User: Which surface of the target does this antibody Fv cover? The target is the RNA polymerase sigma factor SigZ from Cesiribacter andamanensis.

Target sequence: MPPEQRLAVCLAEMLQLLPEGDRLPLQWADLEGLPQEEVARRLNMSLSGAKSRIQRARIKLRQQLEECCTVALDSGGKITDYYPKKGC

Starting Fv: VH: QVQLVQSGAEVRKPGASVTVSCKTSGYTFTKYSYVWVRQAPGQGLEWMGVIIASSGKTYFAQKFKGRVTLTRDTSTSTVFMELSSLRSDDTAIYYCARGAHMPLPDVPLRSMAFWGQGTLVTVSS VL: DIVMTQSPLSLPVTPGEAASISCRSSQSLLESKRAKFLDWYLQKPGQSPQLLIYLNSLQFTGVPHRFSGSGSGTEFTLKISRVEAEDVGVYYCMQSLNPPTFGQGTKVEIK

A model of the two together, with the target as the first chain:
């Protein structure tokens, strides 16, 4: 399996572990790429509030990823690969 | 509004090449991947390949390796599919689609959220 | 390449009834415990395909809740809880692993 597919598997698993209140903003804004104004409307909040909610959800996804997956980094600190850890 | 608008129908002879364009608007072009799918008359869907807009990196179904070239022009938010050494069984409607995207880091998914209108390519002698 | 086999290939339905479409993969799609890399698409007559379900169970925005996906391993199912006339068309499953492949399609029509 190519490295990008292993990364996609890890990210998809971690997304499914998030509570709905975090997962839906990510699903709408990132996976589906809806405009943030549309996400704000679906969340029934201001644009700035929706942006903040999306950012916090991304942080939670990254934290989940770091707890459950082995991360490979390049020299610039960019994530280049992921492997599931045991117990997740 | 997310839009993917494809170039018009093409007619080619066997052995020729064809390029189909897919111009996008309504969002940040470089955040996504772009998938090409074809459908021969009366037949099902066939996944061809994907290009990642930010890097230009490509992946192809084995059947099309060596015959398909995918490129993009970030300045015009456009992707291009070139199919070479055309055969009569390449007659099909060719679709471009925008892939879904995983955040942090940018990882394109191959699920096709938004689709172009399709481009008929006819290969006949 | 992973071969996706749909059944039935033709599905006449009565509006208001439930419908079910099966998709079987030639090899296991168990790359993870939770995420299944299996999509469902609908192509209505004369239209481009549209995404209904991705990652097996995630409903694309705007898709009616009567559409749901389930399954794991080699067996996956799309369910339509109450078929409507607008649901006619050809349904495709697609495994989105390397490389993606479609099933052959299931034509749903009103009988």
């Amino acid at each position: 399996m190519p490295p990008e597919q292993r990364l996609a598997v890890c990210l998809a698993e971690m997304l499914q572990l998030l509570p709905e209140g975090d997962r839906l903003p990510l699903q709408w804004a990132d996976l589906e790429g809806l405009p943030q104004e549309e996400v704000a409307r679906r969340l029934n909040m201001s644009l700035s509030g929706a942006k903040s909610r999306i950012q916090r959800a991304r942080i939670k996804l990254r934290q989940q990823l770091e707890e459950c997956c082995t991360v490979a980094l390049d020299s610039g600190g960019k994530i280049t690969d992921y492997y599931p850890k045991k117990g997740c | 509004q997310v839009q993917l608008v494809q170039s018009g129908a093409e007619v080619r002879k066997p052995g020729a090449s064809v390029t189909v364009s897919c111009k996008t608007s309504g969002y940040t072009f470089t955040k996504y991947s772009y998938v090409w799918v074809r459908q021969a008359p009366g037949q099902g869907l066939e996944w061809m390949g994907v290009i990642i807009a930010s890097s230009g990196k490509t992946y192809f179904a084995q059947k099309f390796k060596g015959r398909v070239t995918l490129t993009r022009d970030t300045s015009t938010s456009t992707v291009f599919m070139e199919l070479s050494s055309l055969r009569s069984d390449d007659t099909a409607i060719y679709y471009c689609a925008r892939g879904a995207h995983m955040p942090l880091p940018d990882v394109p998914l191959r699920s096709m959220a938004f689709w172009g209108q399709g481009t008929l390519v006819t290969v006949s002698s | 390449d992973i071969v996706m086999t749909q059944s039935p290939l033709s599905l006449p339905v009565t509006p208001g009834e439930a419908a079910s479409i099966s998709c079987r993969s030639s090899q296991s799609l168990l790359e993870s415990k939770r995420a299944k890399f299996l999509d469902w698409y609908l192509q209505k007559p004369g239209q481009s395909p549209q995404l209904l379900i991705y990652l097996n169970s995630l409903q694309f925005t705007g898709v009616p809740h009567r559409f749901s996906g389930s399954g794991s391993g080699t067996e996956f199912t799309l369910k339509i809880s109450r078929v409507e006339a607008e649901d006619v068309g050809v349904y495709y499953c697609m495994q989105s692993l390397n490389p993606p492949t479609f099933g052959q399609g299931t034509k749903v029509e009103i009988k």

Model: Mainly a helical face with nonpolar L7, A8, V9, L11, A12 and L31, bordered by acidic E13 and E32. Numbering runs sequentially along each chain, antibody chains included. All structures and binding outcomes here are computed predictions, not measurements.

User: Does heavy-chain M102T, in CDR-H3, do anything to binding?

Model: Not really, it's predicted to be neutral. Methionine rests against target L11 and L31, while the shorter threonine reaches only L11. Neighboring heavy-chain H101 gains a backbone hydrogen bond to target D30, which may compensate.

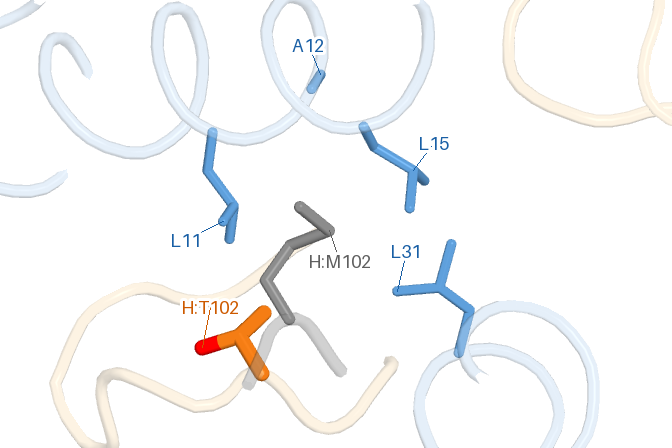
Heavy-chain M102T near target L11 and L31, with the old side chain gray, the new one orange and target residues blue. These views use one predicted model apiece and draw its polar contacts as dashes; only those that persist from model to model count as bonds in the text.

User: Does heavy-chain Y59R, in CDR-H2, raise, lower or preserve binding?

Model: It preserves it, in the prediction. Tyrosine's hydrogen bond and packing with target E4 give way to a salt bridge, apparently an even trade.

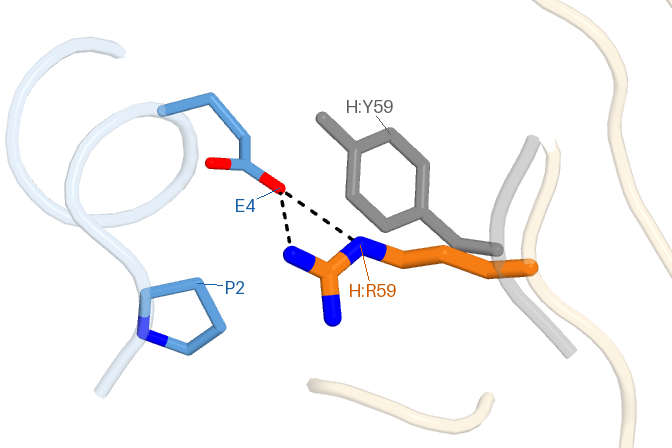
Heavy-chain Y59R near target P2 and E4.

User: Does light-chain Y54R, in the framework, give the target a stronger partner?

Model: No, a far weaker one is predicted. Tyrosine hydrogen-bonds to target Q27 and E32 and lies against L31 and E32. Arginine might seem suited to E32, but the complex cannot be placed reliably, so a need for the ring is only an inference.

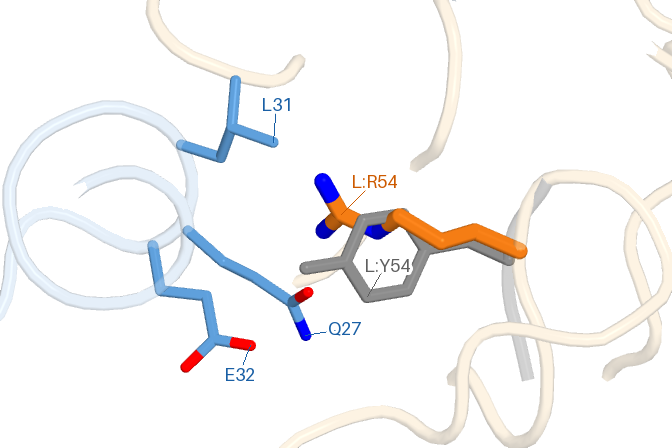
Light-chain Y54R with target Q27, L31 and E32.

User: Rate light-chain T61E, in CDR-L2, for affinity.

Model: Negative, by the prediction. Threonine hydrogen-bonds to target E32 through both side chain and backbone, and touches L34 and R42. The variant's pose is uncertain, though glutamate would plausibly repel E32.

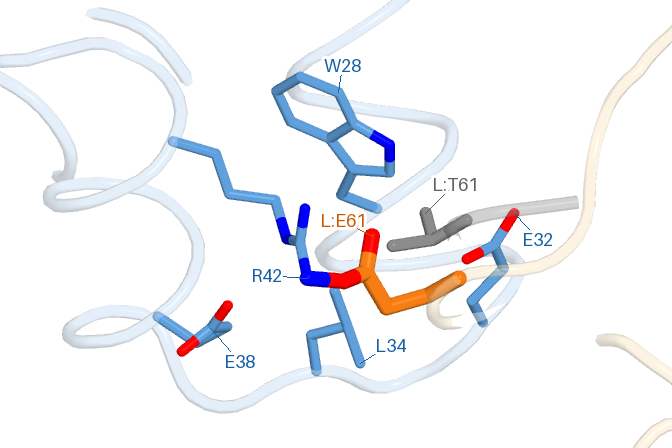
Light-chain T61E near target E32, L34 and R42.

User: Would light-chain A35S, in CDR-L1, mature affinity?

Model: No, predicted affinity stays flat. Alanine sits against target A12, whereas serine only grazes A12, E13 and Q16. Its hydroxyl seems to find no useful partner.

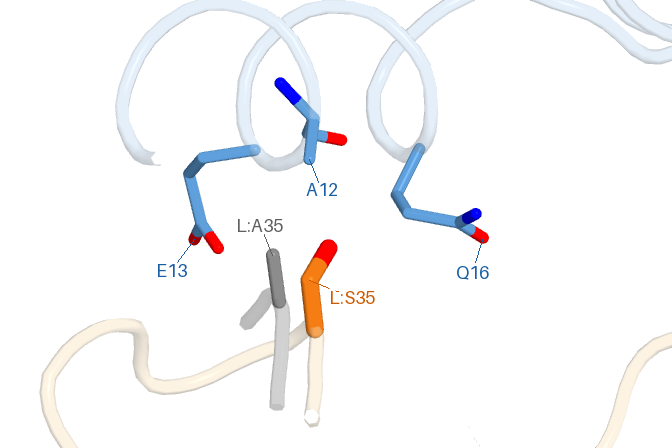
Light-chain A35S beside target A12, E13 and Q16.

User: Does light-chain S57F, in CDR-L2, affect binding?

Model: Yes, it's predicted to strengthen it. Serine has no lasting target contact, but phenylalanine reaches L15 and Q16, and light-chain L58 now meets target R23. Covering more nonpolar surface probably outweighs heavy-chain contacts lost at target E4 and A8. S57F joins the parent sequence.

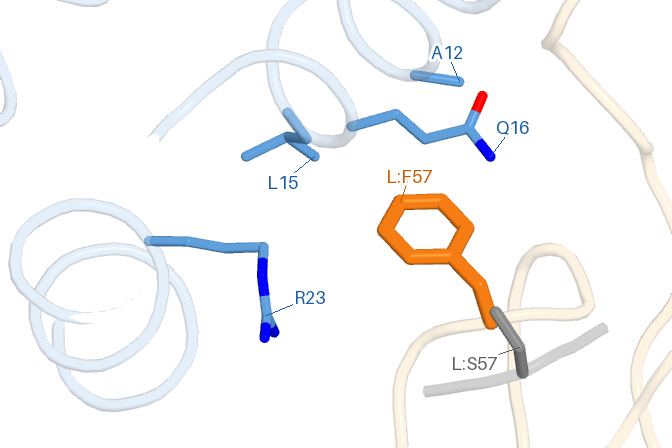
Light-chain S57F with target L15, Q16 and R23.

User: Back in CDR-H3, does heavy-chain M102I raise, lower or preserve binding?

Model: It lowers predicted binding. Both side chains touch target L11, so the contacts don't explain the drop. Branching alone is a poor explanation, since threonine is also branched and was tolerated earlier.

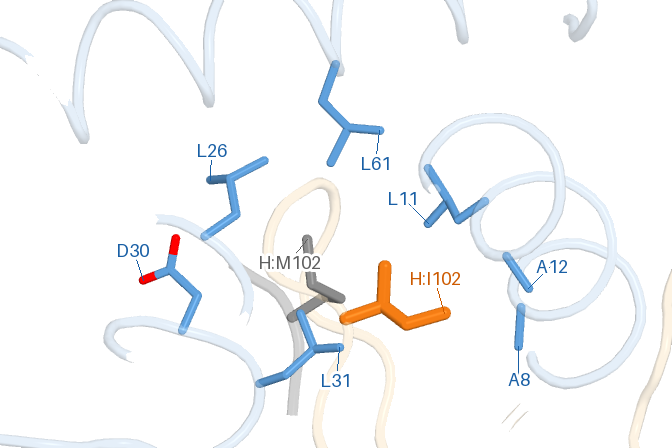
Heavy-chain M102I near target A8, L11 and L31.

User: Does light-chain E31Y, in CDR-L1, make a stronger partner than the parent sequence?

Model: Yes, a much stronger one is predicted. Glutamate has no stable contact in this parent sequence, while tyrosine settles against target M1, and light-chain R34 gains a backbone hydrogen bond to target E13. A ring likely suits the nonpolar methionine better than a charge does. E31Y is carried forward.

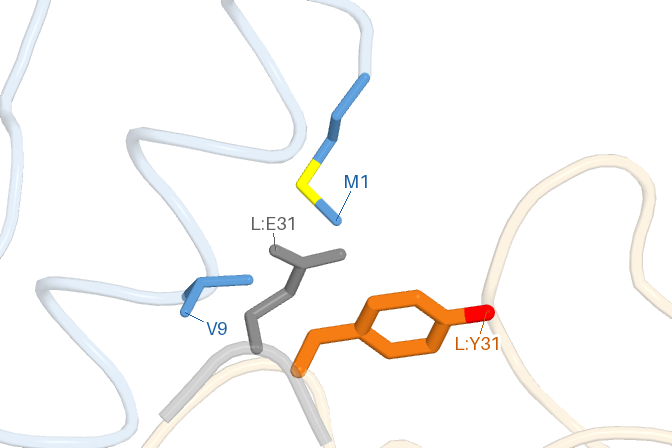
Light-chain E31Y beside target M1 and V9.

User: How do heavy-chain M102I and light-chain F60H, in CDR-L2, rate together?

Model: Null for predicted affinity. Isoleucine keeps methionine's current contacts with target L11, L15 and L31 but loses A12. Histidine hydrogen-bonds to target E32, where phenylalanine only packed. That may offset a cost from isoleucine, but the parent sequence has also changed since M102I was tried alone. Neither substitution is kept.

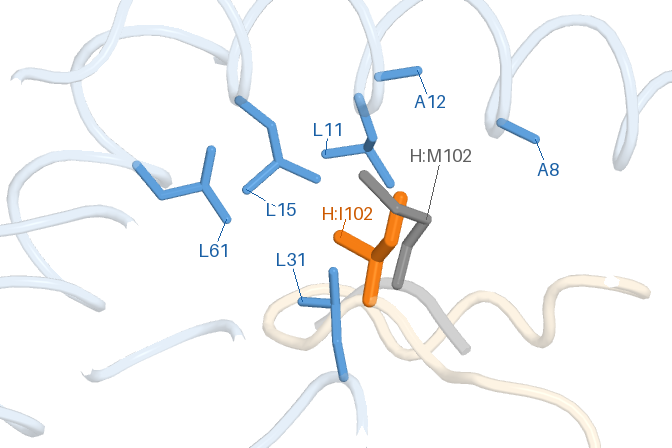
Heavy-chain M102I near target L11, A12, L15 and L31.

User: Is light-chain K36F, in CDR-L1, an affinity-maturing substitution?

Model: No, it sharply erodes predicted affinity. Neither residue holds a target contact, but its neighbors suffer: light-chain R34 loses target Q16 and C88, and light-chain A35 loses its backbone hydrogen bond to target E13. The lysine may support the loop's shape.

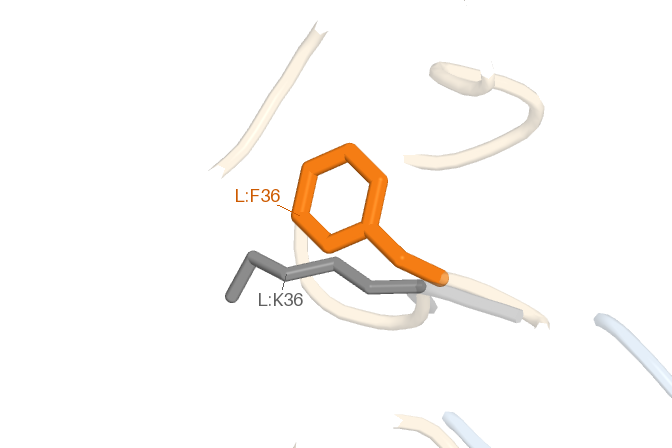
Light-chain K36F, with no target residue close enough to draw.

User: Does heavy-chain P105E, in CDR-H3, do anything to binding?

Model: Yes, the modelled binding strengthens. Proline touches target Y82, whereas glutamate lies against L7. That swap hardly explains the gain, especially as nearby contacts with target D30 and L31 disappear, though removing proline may let the loop reseat. P105E enters the parent sequence.

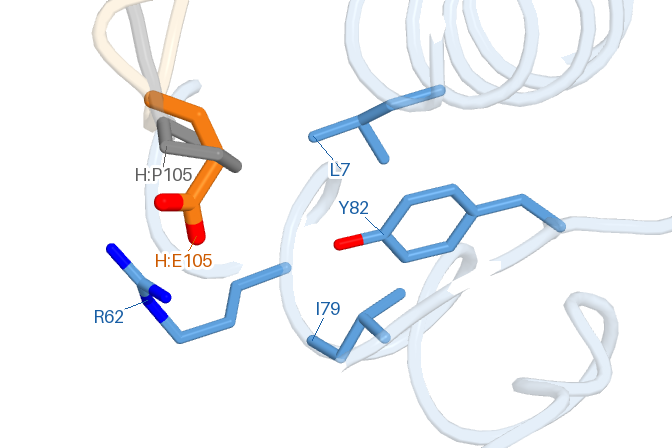
Heavy-chain P105E with target L7, R62 and Y82.

User: In this parent sequence, does heavy-chain Y59R raise, lower or preserve binding?

Model: It again preserves predicted binding. Tyrosine and arginine now both merely brush target E4, suggesting that this position contributes little.

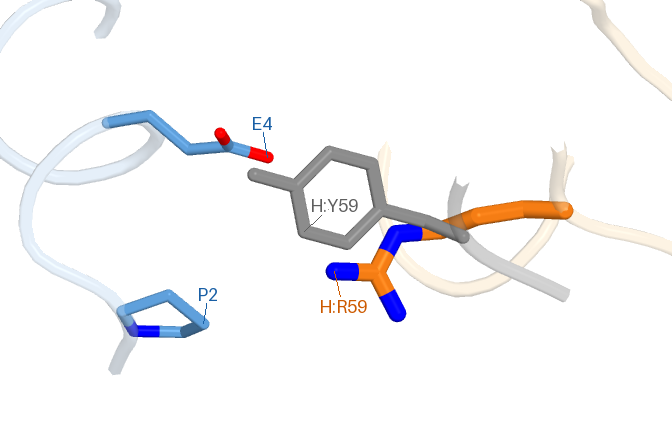
Heavy-chain Y59R beside target P2 and E4.

User: Do heavy-chain V107L, in CDR-H3, and light-chain L58I, in CDR-L2, together give a stronger partner?

Model: Yes, a stronger one is expected. The longer leucine keeps valine's contacts with target L7 and A8 and adds E4. Isoleucine retains target Q27, which gains a hydrogen bond from light-chain T61. Both substitutions are carried forward, and neither can be credited alone.

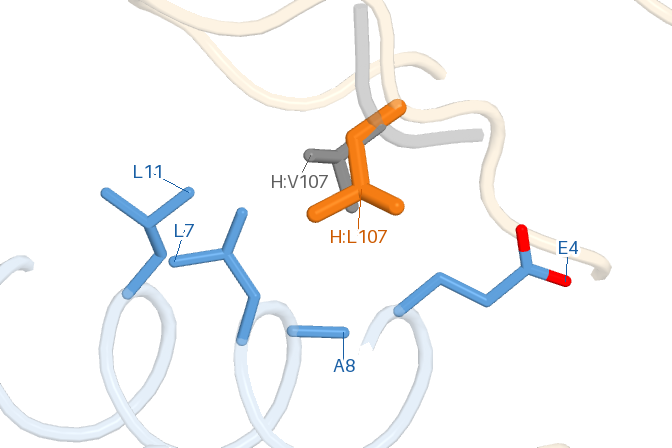
Heavy-chain V107L with target E4, L7 and A8.

User: Rate light-chain T61P, in CDR-L2, for affinity.

Model: Strongly negative, as computed. Threonine now hydrogen-bonds to target Q27, W28 and E32 and touches L34 and R42. Proline, with neither a hydroxyl nor a backbone NH, merely leans on E32. Taken with T61E, this suggests the site needs a small hydrogen-bond donor.

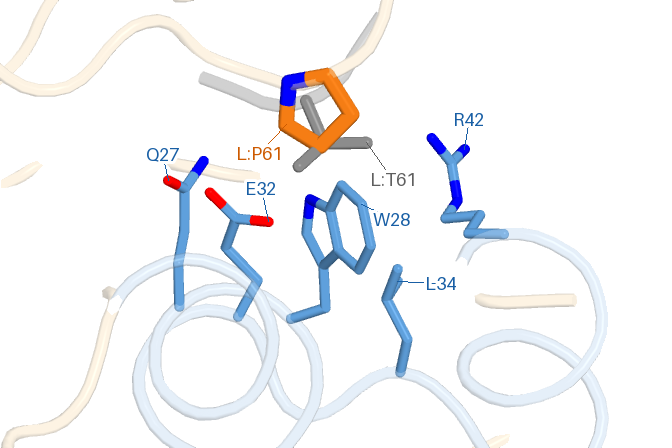
Light-chain T61P near target Q27, W28 and E32.

User: Would light-chain F37M, in CDR-L1, mature affinity?

Model: No, predicted affinity erodes badly. Phenylalanine spans target A8, V9 and A12, while methionine reaches only V9. The small alanines probably leave a shallow surface that a broad ring covers better than a thin, flexible chain.

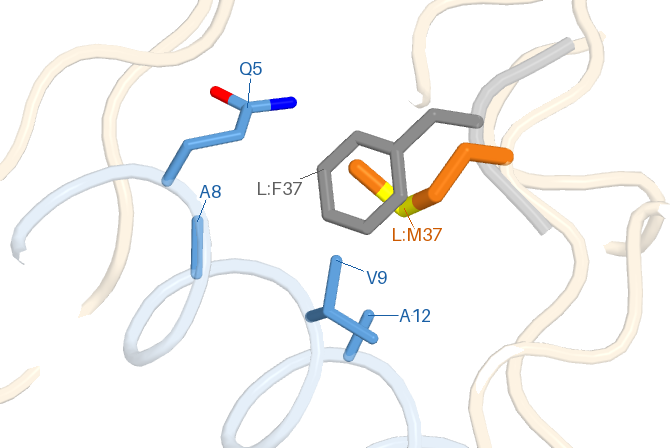
Light-chain F37M against target A8, V9 and A12.

User: Which design is best overall?

Model: The one carrying heavy-chain P105E and V107L with light-chain E31Y, S57F and L58I. It is predicted to bind far better than the start, with a confidently modelled interface.

Its sequence: VH: QVQLVQSGAEVRKPGASVTVSCKTSGYTFTKYSYVWVRQAPGQGLEWMGVIIASSGKTYFAQKFKGRVTLTRDTSTSTVFMELSSLRSDDTAIYYCARGAHMPLEDLPLRSMAFWGQGTLVTVSS VL: DIVMTQSPLSLPVTPGEAASISCRSSQSLLYSKRAKFLDWYLQKPGQSPQLLIYLNFIQFTGVPHRFSGSGSGTEFTLKISRVEAEDVGVYYCMQSLNPPTFGQGTKVEIK

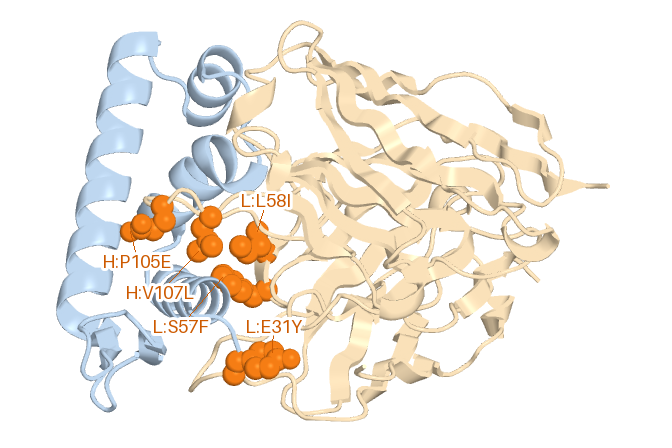
The whole final complex, with the target pale blue, the binder pale orange and side chains that differ from the start as orange spheres.

User: What does this target want from a binder?

Model: The predictions favor broad nonpolar coverage edged with hydrogen bonds. In the light chain, that means aromatic rings: Y31 against target M1 and V9, F37 over A8, V9 and A12, F57 at L15 and Q16, and Y54 at L31 and E32. Light-chain T61 supplies a small donor for target Q27, W28 and E32, while CDR-L1 hydrogen-bonds to E13.

In the heavy chain, M102 and L107 cover the helix from target L7 to L15, and E105 forms a salt bridge with target R62 in the final model. Heavy-chain position 59 accepts tyrosine or arginine.

The predictions disfavor replacing the rings at light-chain Y54 and F37, putting glutamate or proline at light-chain T61, and introducing heavy-chain M102I alone. They also warn against phenylalanine at light-chain K36, a position that appears to matter without touching the target.